Designing a small helical binder for a Halobacillus toprim domain

The site on this toprim domain-containing protein from Halobacillus poses a mixed chemical problem. Hydrophobic side chains lie among lysines, an arginine and exposed loop backbone, so a binder has to cover a greasy patch while accommodating charges and hydrogen-bonding groups. All structures and binding effects described here come from computation, not experiment.

Target sequence: MDIGKPNSIHHFESPINALSYWSIKKGKLQDTRLVSMSGLKRQTMVDEIKRMGKEGLKVNQITFCTDNDNAGREFAHKYNKLFVKVKSSVYLPMQKDWNEELNMNTKNKSVSRKEINYKE

Starting binder sequence: GDDDDDEAFAILINALIELNNADPDGYKEVYEKAVEEIKEAGKKNDDFDEDDVAYAIDSLEDFFEDLEES

A model of the two together, with the target as the first chain:
């Protein structure tokens, strides 16, 4: 899924996580491609750089947005340290995954609205 | 796991990024430098064997050819 003219890549473990992240960041994402690895598959990183190159797109940043479990954290930190020719970063959900993060954000928003109504 | 497998991946992925982000006039020079770096890695690391080197160079060459055609 592309936001604007992508010049960066965000890697996710699943399409649902990518869509959840997009929903959380609504309107704040710029010029990035959200990519599902369909698990923890480093070959997807190679394939996507090549795909962006064939499309005439530069890659200026890679962000790891894996699940916040042991496997996801280990994968993200391992591969984040291997990039030296491009800026890379790890940005994981506070919850177990981005879908749980979306659910938690919805719950917190509902609590905040109720609290405001009581004060009025 | 195996740090040598990770080194092979790191060399290839960084070469692809550097080549993709280079100016078209510089593609050949960047490609040739990346090929030499892959070969040097194969000489230093017993676990990065001739098949790993060949695979990485083939993958990089395919990408270089795609960029030259665009």
């Amino acid at each position: 899924m592309d936001i604007g003219k992508p010049n960066s890549i965000h890697h996710f473990e699943s399409p649902i996580n990518a869509l959840s992240y997009w929903s959380i960041k609504k309107g704040k994402l710029q010029d990035t491609r959200l990519v599902s690895m369909s698990g923890l598959k480093r070959q997807t990183m190679v394939d996507e750089i090549k795909r962006m190159g064939k499309e005439g797109l530069k890659v200026n940043q890679i962000t790891f947005c894996t699940d916040n479990d042991n496997a996801g954290r280990e994968f993200a930190h391992k591969y984040n340290k291997l990039f030296v020719k491009v800026k890379s970063s790890v940005y994981l959900p506070m919850q177990k995954d981005w879908n749980e993060e979306l659910n938690m954000n919805t719950k917190n928003k509902s609590v905040s609205r109720k609290e405001i109504n009581y004060k009025e | 796991g195996d740090d040598d497998d990770d080194e092979a991946f790191a060399i290839l992925i960084n070469a692809l990024i550097e080549l993709n982000n280079a100016d078209p006039d510089g593609y050949k020079e960047v490609y040739e430098k990346a090929v030499e770096e892959i070969k040097e890695a194969g000489k230093k690391n017993d676990d990065f064997d001739e098949d790993d080197v060949a695979y990485a160079i083939d993958s990089l060459e395919d990408f270089f050819e795609d960029l030259e055609e665009s």

The binder has 70 residues. Its first helix lays Phe9, Ile13 and Ile17 along a target surface that includes Met45, Val46, Ile49 and Phe83, while its third helix passes the target's Lys50, Gly53 and Lys54. Each mutant is made from, and compared with, the best design so far. All mutations are in the binder.

The first mutation, D66A, replaces a third-helix aspartate that forms a salt bridge with the target's Lys54. The mutant is predicted to bind about as tightly and is not kept. Alanine still rests against Lys54, which suggests that the charge pair adds little, as is common where water competes for both partners.

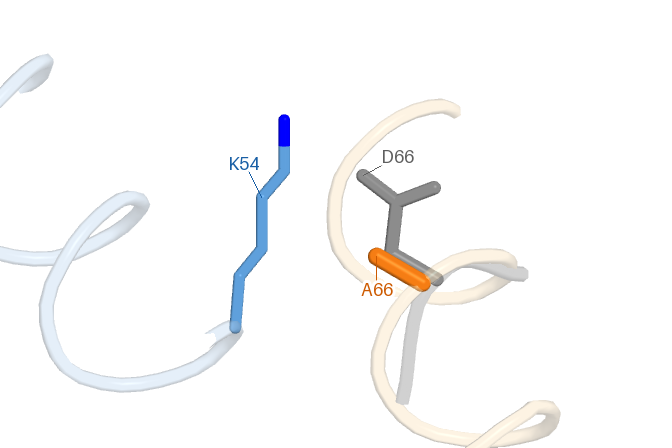
D66A beside the target's Lys54, with the old side chain gray, the new one orange and target residues blue. Dashes in these pictures mark polar contacts in a single prediction; the description keeps to bonds found in a majority of the models.

D6I changes a first-helix aspartate that pairs with the target's Arg42 and Lys78. Predicted binding is essentially unchanged, so Asp6 stays. Isoleucine packs against the target's Lys78 and Leu82, while the binder's Asp5 takes up a salt bridge with Arg42, perhaps offsetting the lost ones.

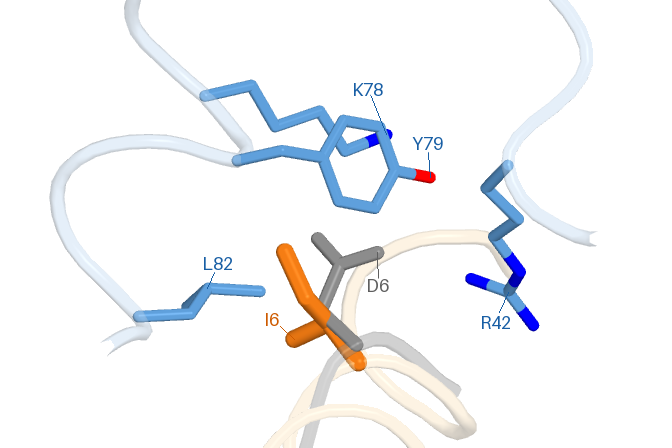
D6I with the target's Arg42, Lys78, Tyr79 and Leu82.

D5E lengthens an acidic loop residue that only grazes the target's Arg42. It makes no appreciable difference to predicted binding and is dropped. Glutamate carries the same charge and makes equally marginal contact.

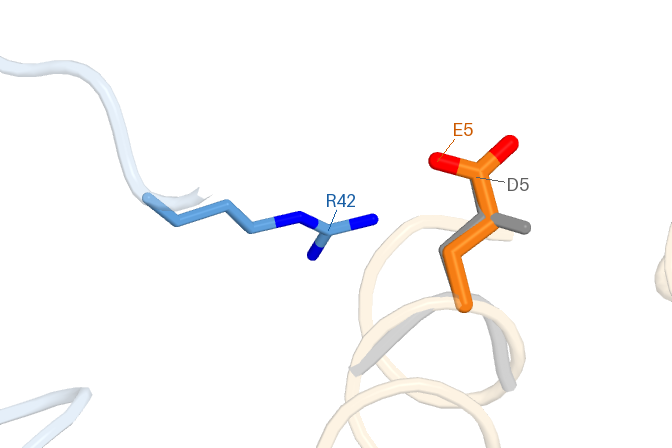
D5E near the target's Arg42.

F63W enlarges a third-helix ring that lies against the target's Lys50 and Gly53. This mutant is predicted to bind more weakly. Tryptophan touches the same residues, but the binder's Ser59 loses a hydrogen bond to Lys50 and its Leu67 leaves Gly53. The larger ring may hold the helix away from the target.

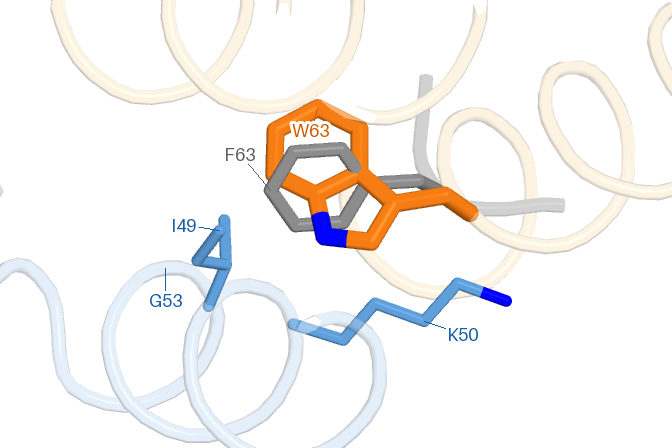
F63W with the target's Ile49, Lys50 and Gly53.

One turn along, Leu67 sits on the target's Gly53, and L67H exchanges it for histidine. Weaker binding is predicted. Histidine finds no lasting contact, and the backbone of the binder's Ser59 loses its hydrogen bond to the target's Lys50. Glycine has no side chain, so it leaves a flat patch that leucine probably covers better than a polar ring does.

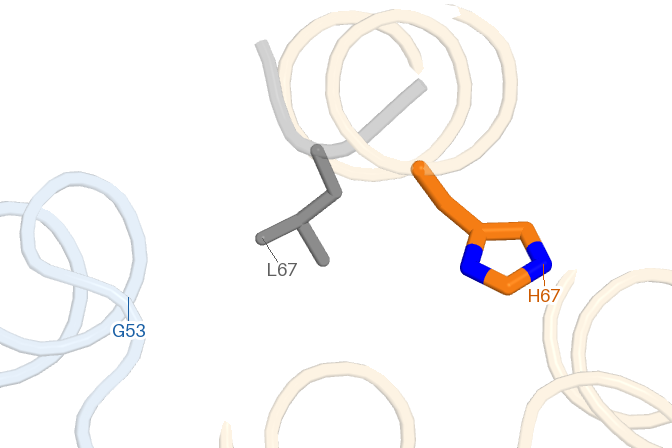
L67H near the target's Gly53.

I17L rearranges a first-helix side chain that touches the target's Ile49, Phe83, Lys85 and Val86. The mutant is predicted to bind about equally well, and isoleucine stays. Leucine trades Lys85 for Val59 and keeps the other partners, apparently an even exchange between hydrophobic side chains of the same size.

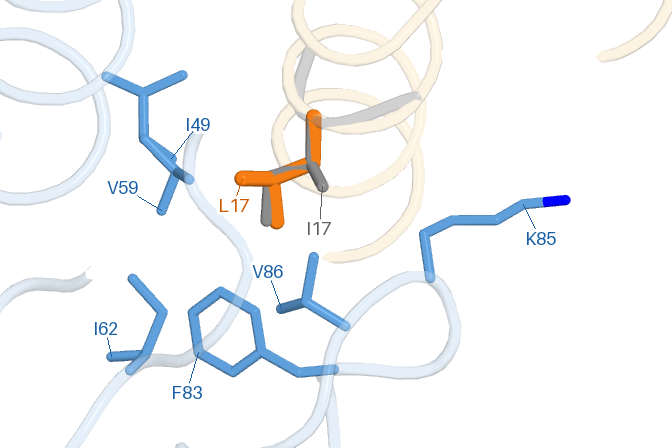
I17L among the target's Ile49, Val59, Ile62, Phe83, Lys85 and Val86.

L67Y puts tyrosine in place of the leucine covering the target's Gly53. The resulting design is predicted to bind more weakly. Like histidine, tyrosine fails to settle on the target, and the Ser59 backbone bond again disappears. New contacts elsewhere do not seem to compensate.

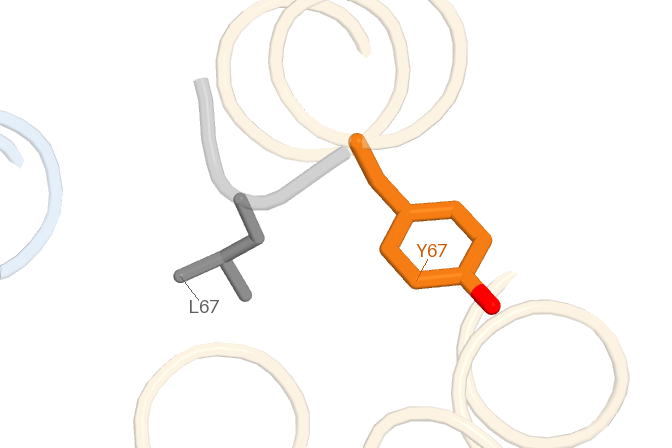
L67Y, with the old binder laid onto the new pose and no target residue close enough to draw.

A22R alters a loop alanine that brushes the target's Lys58. The prediction is for weaker binding. Arginine gains no steady partner, and several first-helix contacts slip. A positive charge may be unwelcome near this lysine-rich surface, although the contacts do not establish that.

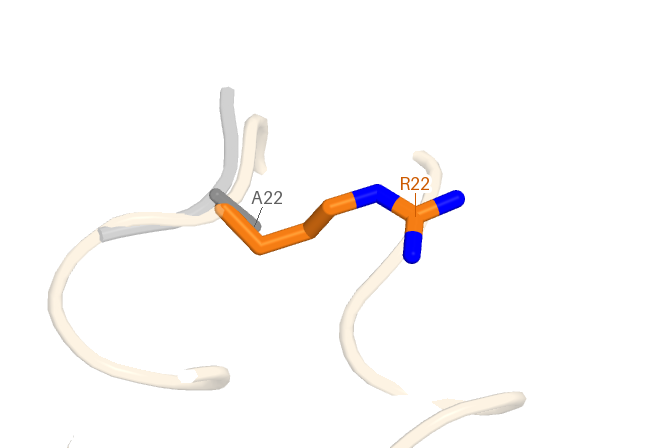
A22R, with no target residue close enough to draw.

L67Q offers the target's Gly53 a flexible amide in place of leucine. This mutant is also predicted to bind more weakly. Glutamine hardly reaches Gly53, and the Ser59 backbone bond is lost. Since histidine, tyrosine and glutamine all fall short, a nonpolar, aliphatic side chain seems to suit this patch.

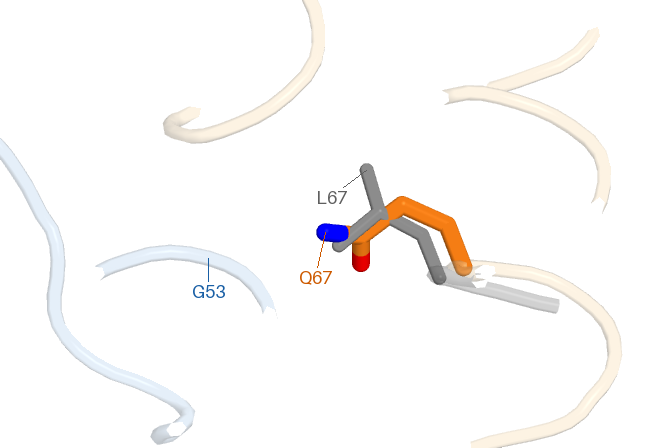
L67Q near the target's Gly53.

F9Q replaces the first-helix ring that packs against the target's Arg42, Met45, Val46 and Tyr79. With glutamine, the binder is predicted to bind more weakly. The amide hydrogen-bonds to the target's Gln43 and still touches Arg42, but abandons the other partners. A new hydrogen bond is probably poor payment for so much hydrophobic packing.

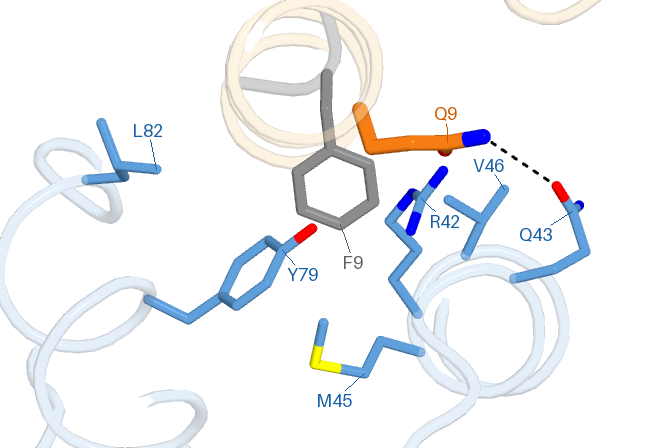
F9Q with the target's Arg42, Gln43, Met45, Val46, Tyr79 and Leu82.

F63L shrinks the side chain lying on the target's Lys50 and Gly53. The mutant is predicted to bind more tightly and becomes the best design so far. Leucine touches only Gly53, while the binder's Leu12, Ile17 and Tyr55 gain contacts with the target's Val46, Val59 and Gln43, respectively. Taken with the tryptophan result, this suggests that less bulk lets the helices seat better. The Ser59 backbone bond disappears here too, so its loss alone is unlikely to explain the results at position 67.

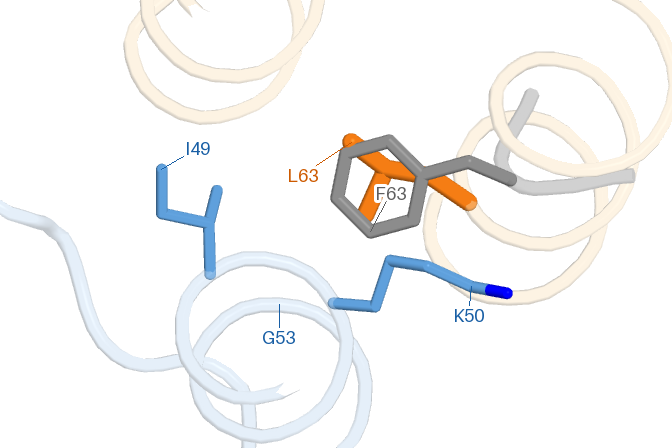
F63L with the target's Ile49, Lys50 and Gly53.

I17V trims an isoleucine that now touches the target's Ile49, Val59, Lys85 and Val86. Tighter binding is predicted, and the mutation is carried forward with F63L. Valine retains only Ile49 and Val86, but the binder's Ala10 reaches the target's Phe83, Asp6 hydrogen-bonds to Tyr79, and Asp5 pairs with Arg42. Whereas leucine kept the original bulk, the smaller valine may let the whole helix settle.

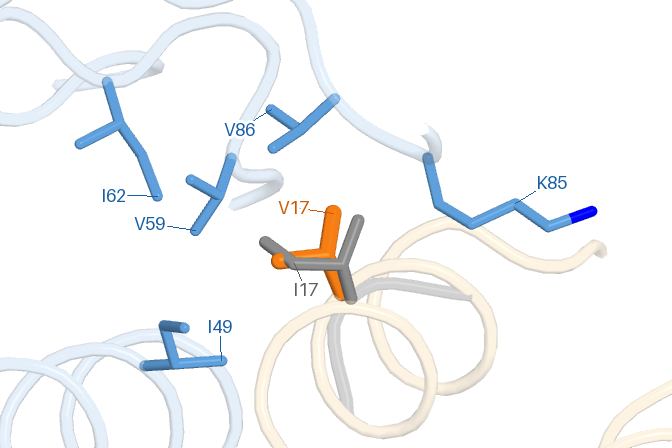
I17V among the target's Ile49, Val59, Ile62, Lys85 and Val86.

D5E is tried again, now that Asp5 forms a salt bridge with the target's Arg42. Predicted binding stays about level, and aspartate is retained. Glutamate makes the same bridge, so either length seems to serve.

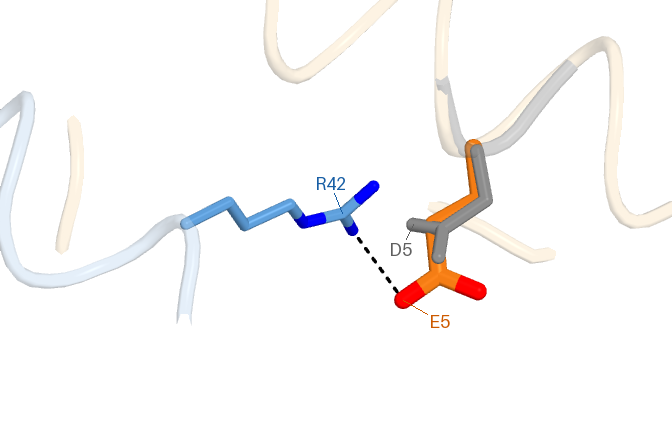
D5E in the updated binder, beside the target's Arg42.

Y55Q replaces a third-helix tyrosine that hydrogen-bonds to the target's Gln43. This design is predicted to bind more tightly, making F63L/I17V/Y55Q the best design so far. Glutamine has no steady target contact, while the binder's Leu16 now packs against the target's Ile49. Removing the ring may ease first-helix packing, but the contacts explain the gain only partly.

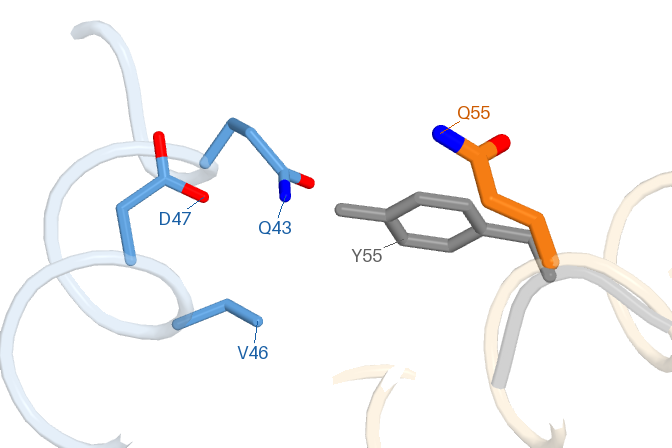
Y55Q near the target's Gln43, Val46 and Asp47.

G42A adds a methyl group in the binder's second helix, where Gly42 has no steady contact with the target. The mutant is predicted to bind much more weakly. Alanine makes no such contact either, yet the binder's Asp6 loses the target's Tyr79 and Ala10 loses Phe83. The methyl group may disturb packing within the binder, though the interface contacts cannot confirm this.

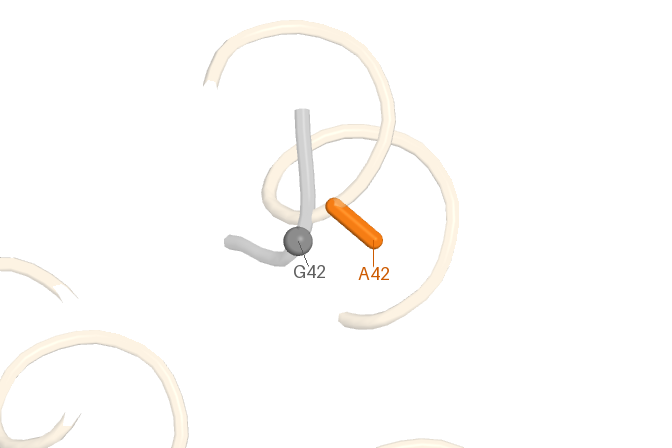
G42A, with no target residue close enough to draw.

L12I moves the branch point of a first-helix leucine that rests on the target's Val46. Binding is predicted to weaken. Isoleucine only skims Val46, and the binder's Leu16 loses the target's Ile49. Branching next to the backbone probably gives the wrong reach here.

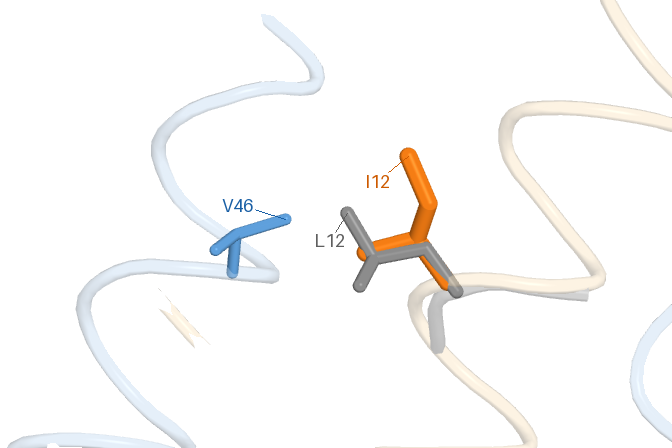
L12I beside the target's Val46.

A10S adds a hydroxyl to the first-helix alanine tucked against the target's Leu82 and Phe83. Much weaker binding is predicted. Serine still touches Leu82 and hydrogen-bonds to its backbone, but loses Phe83, while the binder's Asp6 and Leu12 part from Tyr79 and Val46. Burying a polar group in this snug hydrophobic spot likely costs more than the bond returns.

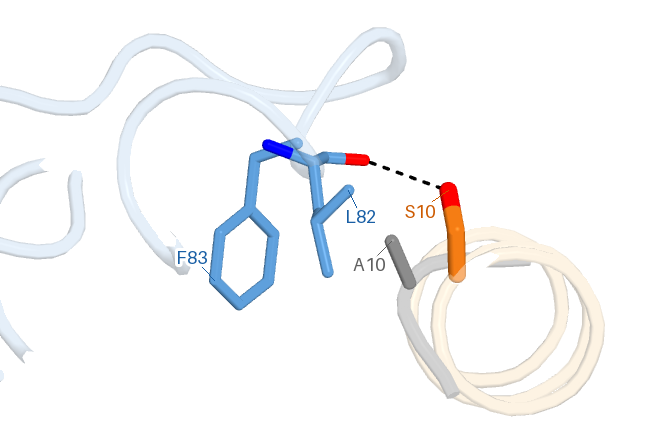
A10S against the target's Leu82 and Phe83.

The best design overall is F63L/I17V/Y55Q, which is predicted to bind much more tightly than the starting binder, with a confidently modelled interface.

Final binder sequence: GDDDDDEAFAILINALVELNNADPDGYKEVYEKAVEEIKEAGKKNDDFDEDDVAQAIDSLEDLFEDLEES

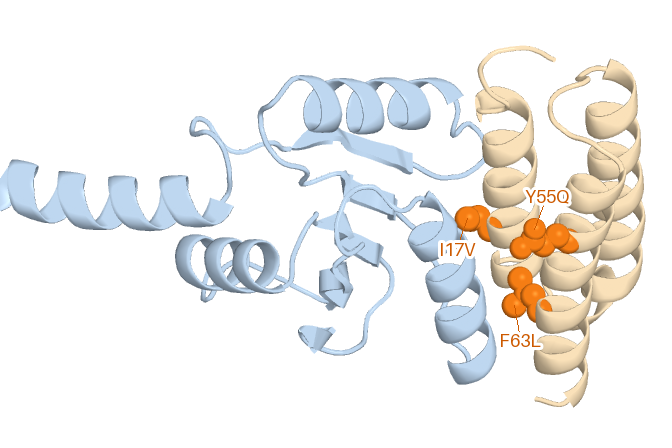
The final complex, with the target pale blue, the binder pale orange and the side chains that differ from the start shown as orange spheres.

The predictions favor a hydrophobic first-helix face fitted closely to the target's Met45, Val46, Ile49, Tyr79, Leu82, Phe83 and Val86. That means a large nonpolar ring at binder position 9, alanine at 10, leucine at 12 and a compact valine at 17. The binder's Ile13 and Leu16 complete this face, and Asn14, Asn20 and Asn21 hydrogen-bond to the target's loop backbone, although none of these is tested by mutation. On the third helix, the predictions favor leucines at 63 and 67 over the target's Gly53, and glutamine over tyrosine at 55. Acidic residues complement the basic rim, but the salt bridges at 6 and 66 appear individually replaceable. The changes to avoid are polar groups at 9, 10 or 67, extra bulk at 63, isoleucine at 12, arginine at 22, and even a methyl group added to the binder's Gly42.